The target was the UPF0102 protein Dform_00988: MNKQQTGRLAEVIAREYLEKEGFRIKTTNWRCRESEIDIIAEQNGETVFVEVRAKSSAEFGSPAESVTRCKQEKLIAAAERYVSESADPAMLWRIDFIGIEFTASGPRLDHIPNAVDAIE

The starting binder was a nanobody: DVQLVESGGGLVQPGGSLRLSCAASGFTDGIKVMGWFRQAPGKEREFIGAIHVEYGATWYAYSEKGRFTISRDNSKNTLYLQMNSLRPEDTAVYYCAAFEQIKGTTELTAYWGQGTLVTVSS

A model of the two together, with the target as the first chain:
């Protein structure tokens, strides 16, 4: 049930993109003590933890929240918590980023698979 | 056939209010987002805000904080833009748009209305 939410449009757009691309959505807005995961999905037997970020293109020079090492560590911890609570502790998993920019031509989506490892 | 028809534009005094309407028809299952945009003379089109047609989730450009409200009447398939505290710099052609996600693409396919003119002047 999706009762939210001003400011959550980007997450719904990202979810619908993933569904259209053949991902199966397992849950949204999953919370644990360590952090919150925006979308948990499955693709080709792999669990995909998705961080969604949004901005308006009119925010030139504004610090788009870059994915800091601290945020990455929290995402990894949350993903590991999810895996440890699952029925399949040997599941394969990864972390993806999806960025949504609201441009003069509408929403544009940038999907960065396996994004946590890309920073090294 | 996707069709979007804006109405409700006109002349309004500074400080006034105006509600724009966008009558929509012909949507496919892939069209999930609608939005409002505007283009002032001599400027690039700018995003005002958007809404999800099923969940009602909204997003507004930062510059429009609190003056403009997007809403939708599902029974009439109509999108609204309520504009309050209007200023001369709000003078523009206002466009309704709908966006379709298509498999294999990262830019949503846009359908645009013809626009409605709003003039804010004494």
């Amino acid at each position: 049930m999706n009762k939210q939410q001003t400011g959550r449009l980007a997450e719904v757009i990202a979810r619908e993109y993933l569904e259209k691309e053949g991902f199966r959505i397992k849950t949204t807005n999953w919370r644990c003590r360590e952090s919150e995961i925006d979308i948990i999905a499955e693709q080709n037997g792999e669990t995909v933890f998705v961080e969604v970020r949004a901005k308006s293109s009119a925010e030139f020079g504004s610090p788009a929240e870059s994915v800091t090492r601290c945020k990455q560590e929290k995402l990894i911890a949350a993903a590991e918590r999810y895996v440890s609570e699952s029925a399949d502790p040997a599941m394969l998993w990864r972390i993806d980023f999806i960025g949504i920019e609201f441009t003069a031509s509408g929403p544009r989506l940038d999907h960065i698979p396996n994004a946590v490892d890309a920073i090294e | 056939d996707v069709q979007l028809v804006e109405s409700g534009g006109g002349l309004v005094q500074p400080g006034g209010s105006l509600r724009l309407s966008c009558a929509a028809s012909g949507f496919t299952d892939g069209i999930k987002v609608m939005g409002w945009f505007r283009q002032a003379p001599g400027k690039e089109r700018e995003f005002i805000g958007a809404i999800h047609v099923e969940y009602g989730a909204t997003w507004y450009a930062y510059s429009e904080k609190g003056r403009f409200t997007i809403s939708r009447d599902n029974s009439k398939n109509t999108l609204y833009l309520q504009m309050n505290s209007l200023r001369p710099e709000d003078t523009a052609v206002y466009y309704c748009a709908a966006f379709e996600q298509i498999k294999g693409t990262t830019e949503l396919t846009a359908y645009w209305g013809q626009g409605t003119l709003v003039t804010v002047s004494s």

The site combined a helical face of the target, including L9, V12, I13, E16 and Y17, with strands carrying F102, P107 and L109 and the loop between them. Nanobody residues are numbered sequentially, without an antibody numbering scheme. Nothing was measured experimentally; all structures and binding effects were computed predictions.

The first variant carried H52V in CDR2. The binder's histidine lay against target L9, V12 and E16 and hydrogen bonded to E16. Predicted affinity fell sharply, and the starting design remained the parent sequence. The variant could not be placed reliably on the target. Valine is shorter and has no polar side-chain group, so it probably lost both fit and hydrogen bonding.

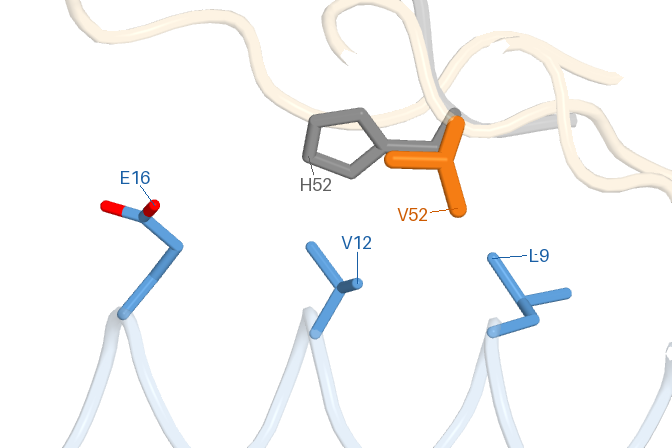
H52V beside target L9, V12 and E16, with the old side chain gray, the new one orange and target residues blue. Only one of the repeated predictions is pictured each time, with dashes for its possible hydrogen bonds; the text goes by what most predictions agree on, which may be fewer bonds.

L108F changed a CDR3 leucine that rested on target P107. Predicted binding was stronger, and this variant became the parent sequence. F108 kept the P107 contact, while binder A57 gained one with target R8. Aromatic rings often stack well on proline, which may explain the gain.

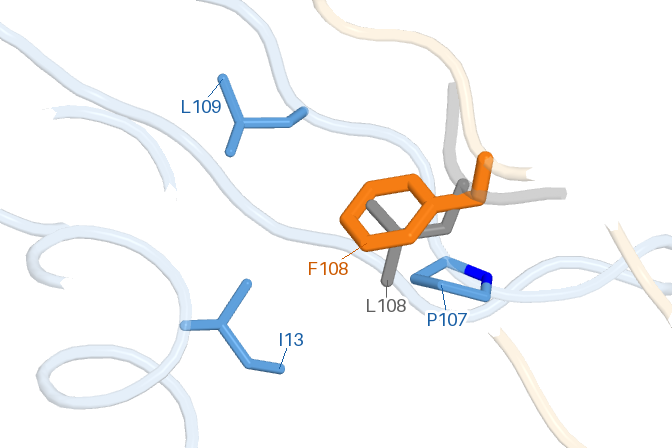
L108F with target I13, P107 and L109.

Next came Y55L in CDR2, where the tyrosine touched target V12 and hydrogen bonded to R15. Predicted affinity was about the same, so the parent sequence stayed. Leucine retained V12 but gave up the hydrogen bond, suggesting that the bond contributed little.

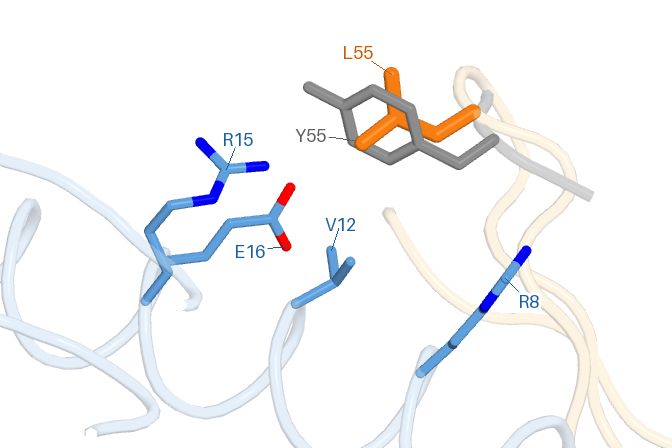
Y55L with target R8, V12, R15 and E16.

E54R reversed the charge of a CDR2 glutamate that sat near the target's similarly charged E16. Predicted binding hardly changed, and the mutation was not kept. Arginine found no stable partner on the target, and any repulsion it relieved was probably small.

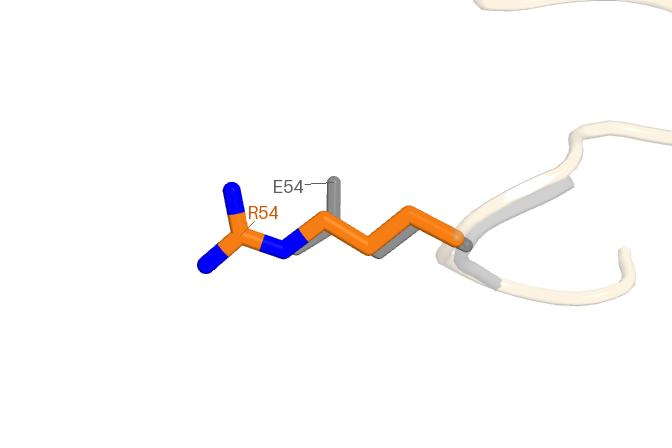
E54R, with no target residue near enough to draw.

In CDR3, T105M replaced a threonine that only grazed target Y17 and E21. Predicted affinity fell, and threonine stayed. Methionine merely brushed Y17, but contacts shifted elsewhere: binder Q101 lost target Y17, and binder F37 traded target G106 for F102 and T103. The longer side chain may have disturbed how the nanobody sat.

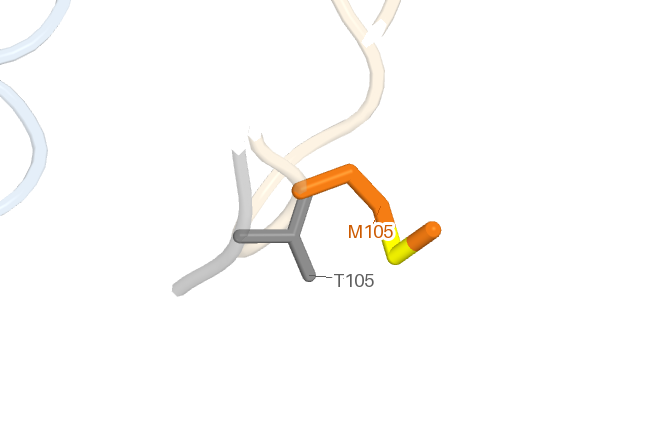
T105M, with no target residue in drawing range.

T105V put valine at the same lightly engaged position. Predicted binding was comparable to that of the parent sequence, which was retained. Valine skimmed target E21, while neighboring binder T106 gained a backbone hydrogen bond with target L109 and lost contact with Y17. Valine's threonine-like size and branching may be why it was tolerated better than methionine.

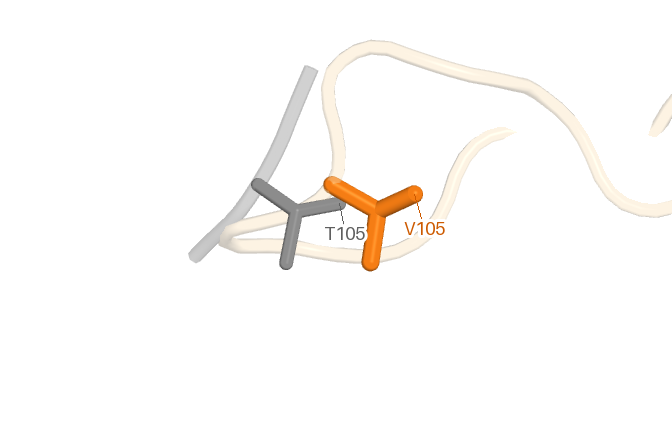
T105V, shown without any nearby target residue.

K103E put a negative charge in place of a CDR3 lysine that leaned on target K20. Predicted affinity held steady, and the mutation was dropped. Glutamate made only glancing contact with target K20 and E21. Any attraction to the first may have been offset by repulsion from the second.

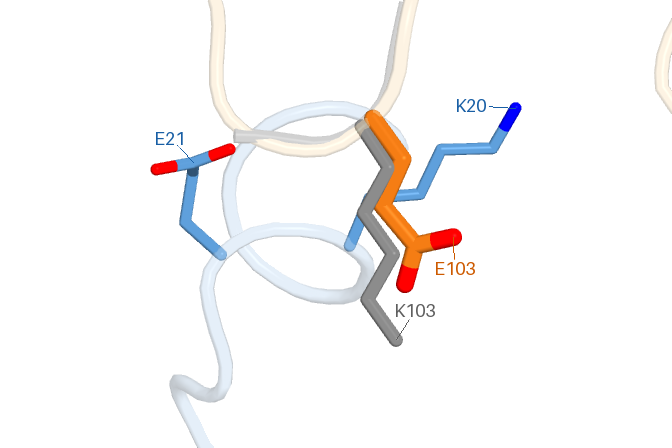
K103E with target K20 and E21.

K103I swapped the same lysine, alongside target K20, for a hydrophobic residue. Predicted binding was again little changed, leaving the parent sequence in place. Isoleucine preserved the K20 contact. With positive, negative and nonpolar side chains faring alike, charge seemed unimportant here.

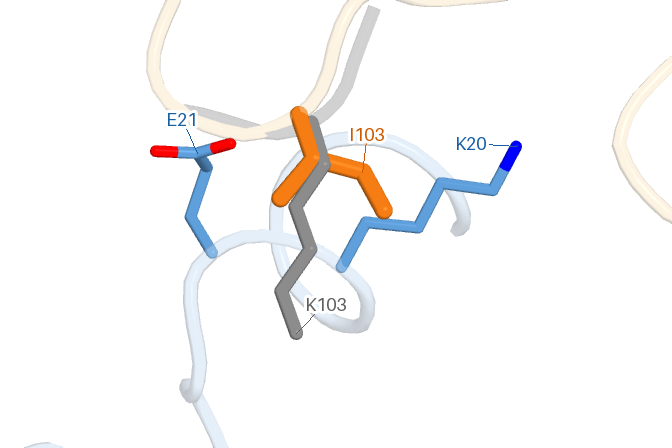
K103I with target K20 and E21.

The next variant paired Y55G with A57V in CDR2. Binder Y55 met target V12 and R15, and binder A57 touched target R8 and L9. The pair left predicted affinity roughly level, and neither was carried forward. Glycine had no lasting target contact, while valine kept alanine's partners. The tyrosine again looked dispensable, although a gain from one mutation could have hidden a loss from the other.

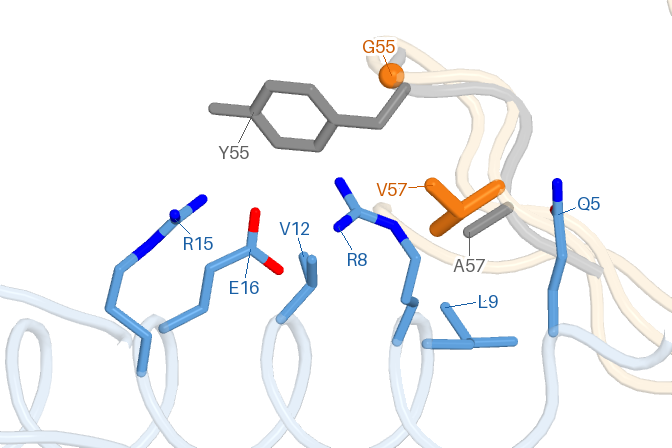
Y55G and A57V with target R8, L9, V12 and R15 among the residues drawn.

Q101I altered a CDR3 glutamine that, in the parent sequence, lay against target Y17 and K20 and hydrogen bonded to K20 through its backbone. Predicted affinity rose, making this the new parent sequence. Isoleucine contacted target E16 and K20. Elsewhere, binder F108 reached target I13, and the backbone of binder T58 bonded to target Q5. Glutamate and lysine have nonpolar stems beneath their charged tips, and isoleucine may have suited that surface better.

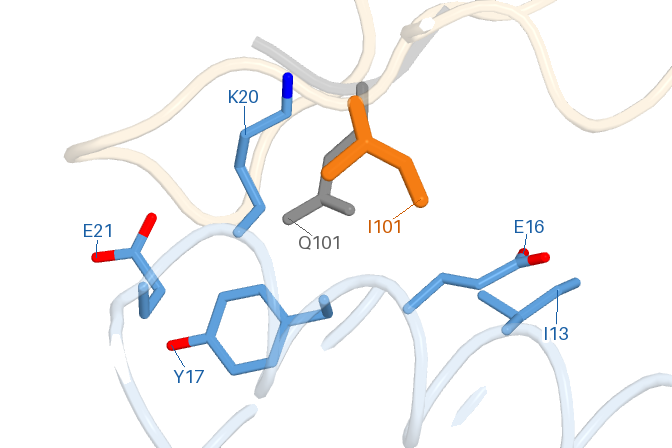
Q101I with target I13, E16, Y17, K20 and E21.

Y55F removed just the hydroxyl from the binder tyrosine, which still touched target V12 and bonded to R15. There was no real change in predicted binding, and tyrosine was retained. Phenylalanine kept only the V12 contact, further evidence that the R15 hydrogen bond was optional.

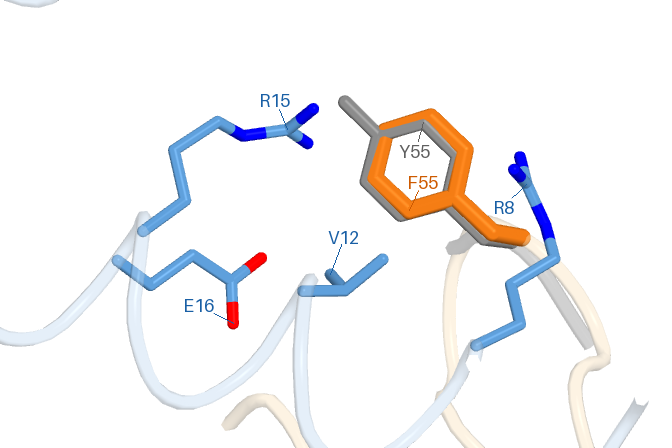
Y55F with target R8, V12, R15 and E16.

F99W enlarged a CDR3 ring that sat on target G106 and P107. Predicted binding was weaker, so phenylalanine stayed. Tryptophan touched the same residues, and binder F108 gained target L109. However, binder V33 lost target F102, and binder T58 lost its backbone bond to target Q5. The larger ring may have nudged other parts of the interface out of position.

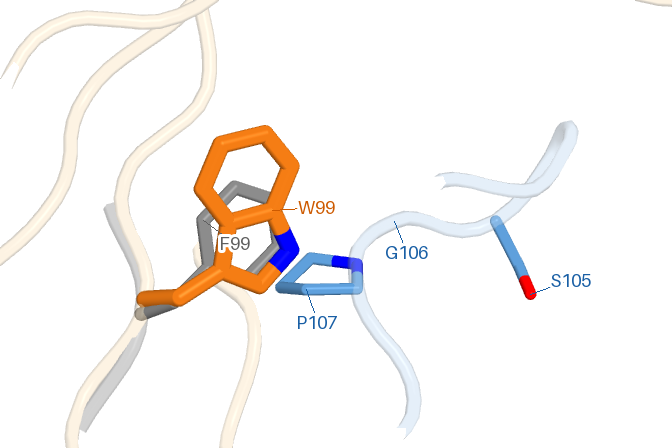
F99W with target S105, G106 and P107.

G30R in CDR1 came together with T58L in CDR2. The glycine scarcely reached target K20, while the threonine's backbone hydrogen bonded with target Q5 and T6. Predicted affinity fell, and both were discarded. Arginine still only grazed K20, and leucine sat loosely by Q5, T6 and L9 without those bonds. Their loss was a plausible cause, but neither mutation was tested alone.

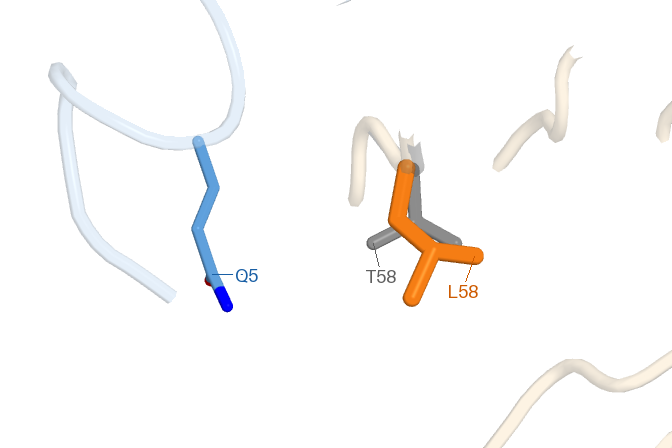
T58L with target Q5.

Another pair combined A57L in CDR2 with A110G in CDR3. Binder A57 contacted target R8 and L9, while binder A110 lightly touched target S105. Predicted binding grew stronger, and both entered the parent sequence. Leucine kept R8 and L9, and glycine made no consistent contact. Binder T58 gained a hydrogen bond to target Q5 while losing its backbone bond with T6, and binder Y60 reached target M1. Leucine may have covered the helix more fully, or glycine may have relaxed CDR3; their effects could not be separated.

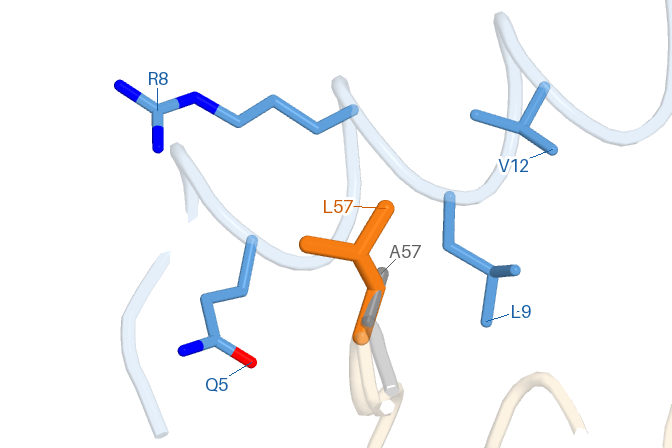
A57L with target Q5, R8, L9 and V12.

A50R and F108V changed a CDR2 alanine resting on target F102 and the CDR3 ring that contacted target I13 and P107. Predicted affinity fell steeply, and the parent sequence stood. No dependable binding arrangement emerged, so there were no new contacts to inspect. Arginine may have forced bulk and charge against a hydrophobic patch, and valine may have left a gap. Either or both could have been responsible.

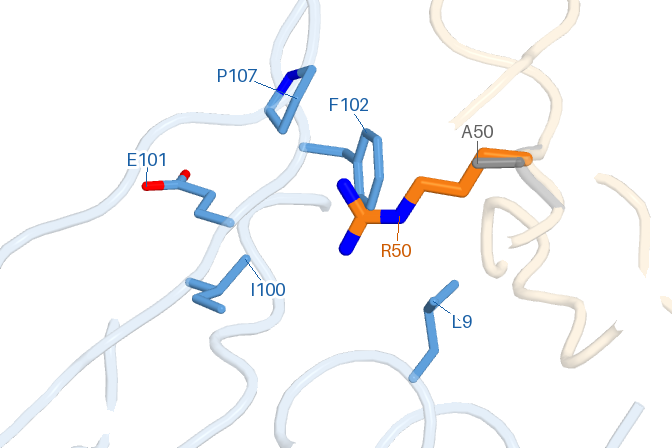
A50R laid onto the parent sequence's pose, with target L9, I100, E101, F102 and P107.

The best design overall carried A57L, Q101I, L108F and A110G, with a confidently modelled interface and far stronger predicted binding than the start: DVQLVESGGGLVQPGGSLRLSCAASGFTDGIKVMGWFRQAPGKEREFIGAIHVEYGLTWYAYSEKGRFTISRDNSKNTLYLQMNSLRPEDTAVYYCAAFEIIKGTTEFTGYWGQGTLVTVSS

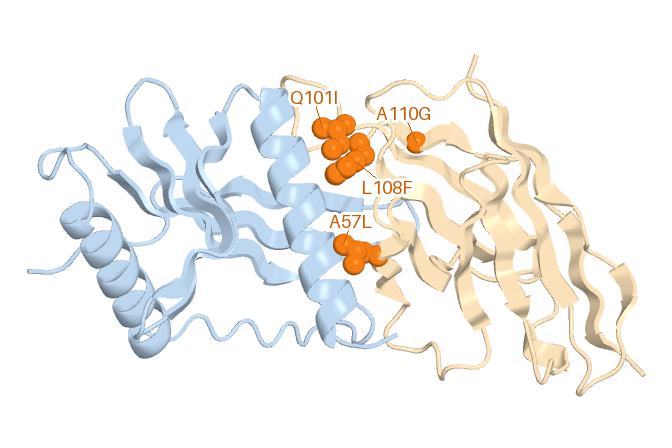
The whole final complex, with the target pale blue, the binder pale orange and side chains that differ from the start as orange spheres.

For this target, the predictions favored a largely hydrophobic binder surface spanning the helix and strands. On the helix, that meant keeping binder H52 to fit against target L9 and V12 and bond to E16, and placing isoleucine at 101 against target E16, Y17 and K20. Around target P107, phenylalanine was preferred to leucine at binder 108 and to tryptophan at 99. Leucine at 57 and glycine at 110 were favored as a pair. Binder W59 bridged helix and strands, and binder V33 and F47 covered target F102, though none of these was varied.

Binder positions 54, 55 and 103 accepted different chemistry with little predicted effect, while 105 suited a compact side chain. The predictions argued against valine at 52, extra bulk at 99 or 105, and the combinations G30R with T58L and A50R with F108V. The cautious reading is to keep binder 50 small, 108 aromatic and T58 hydrogen bonded to the start of the target's helix.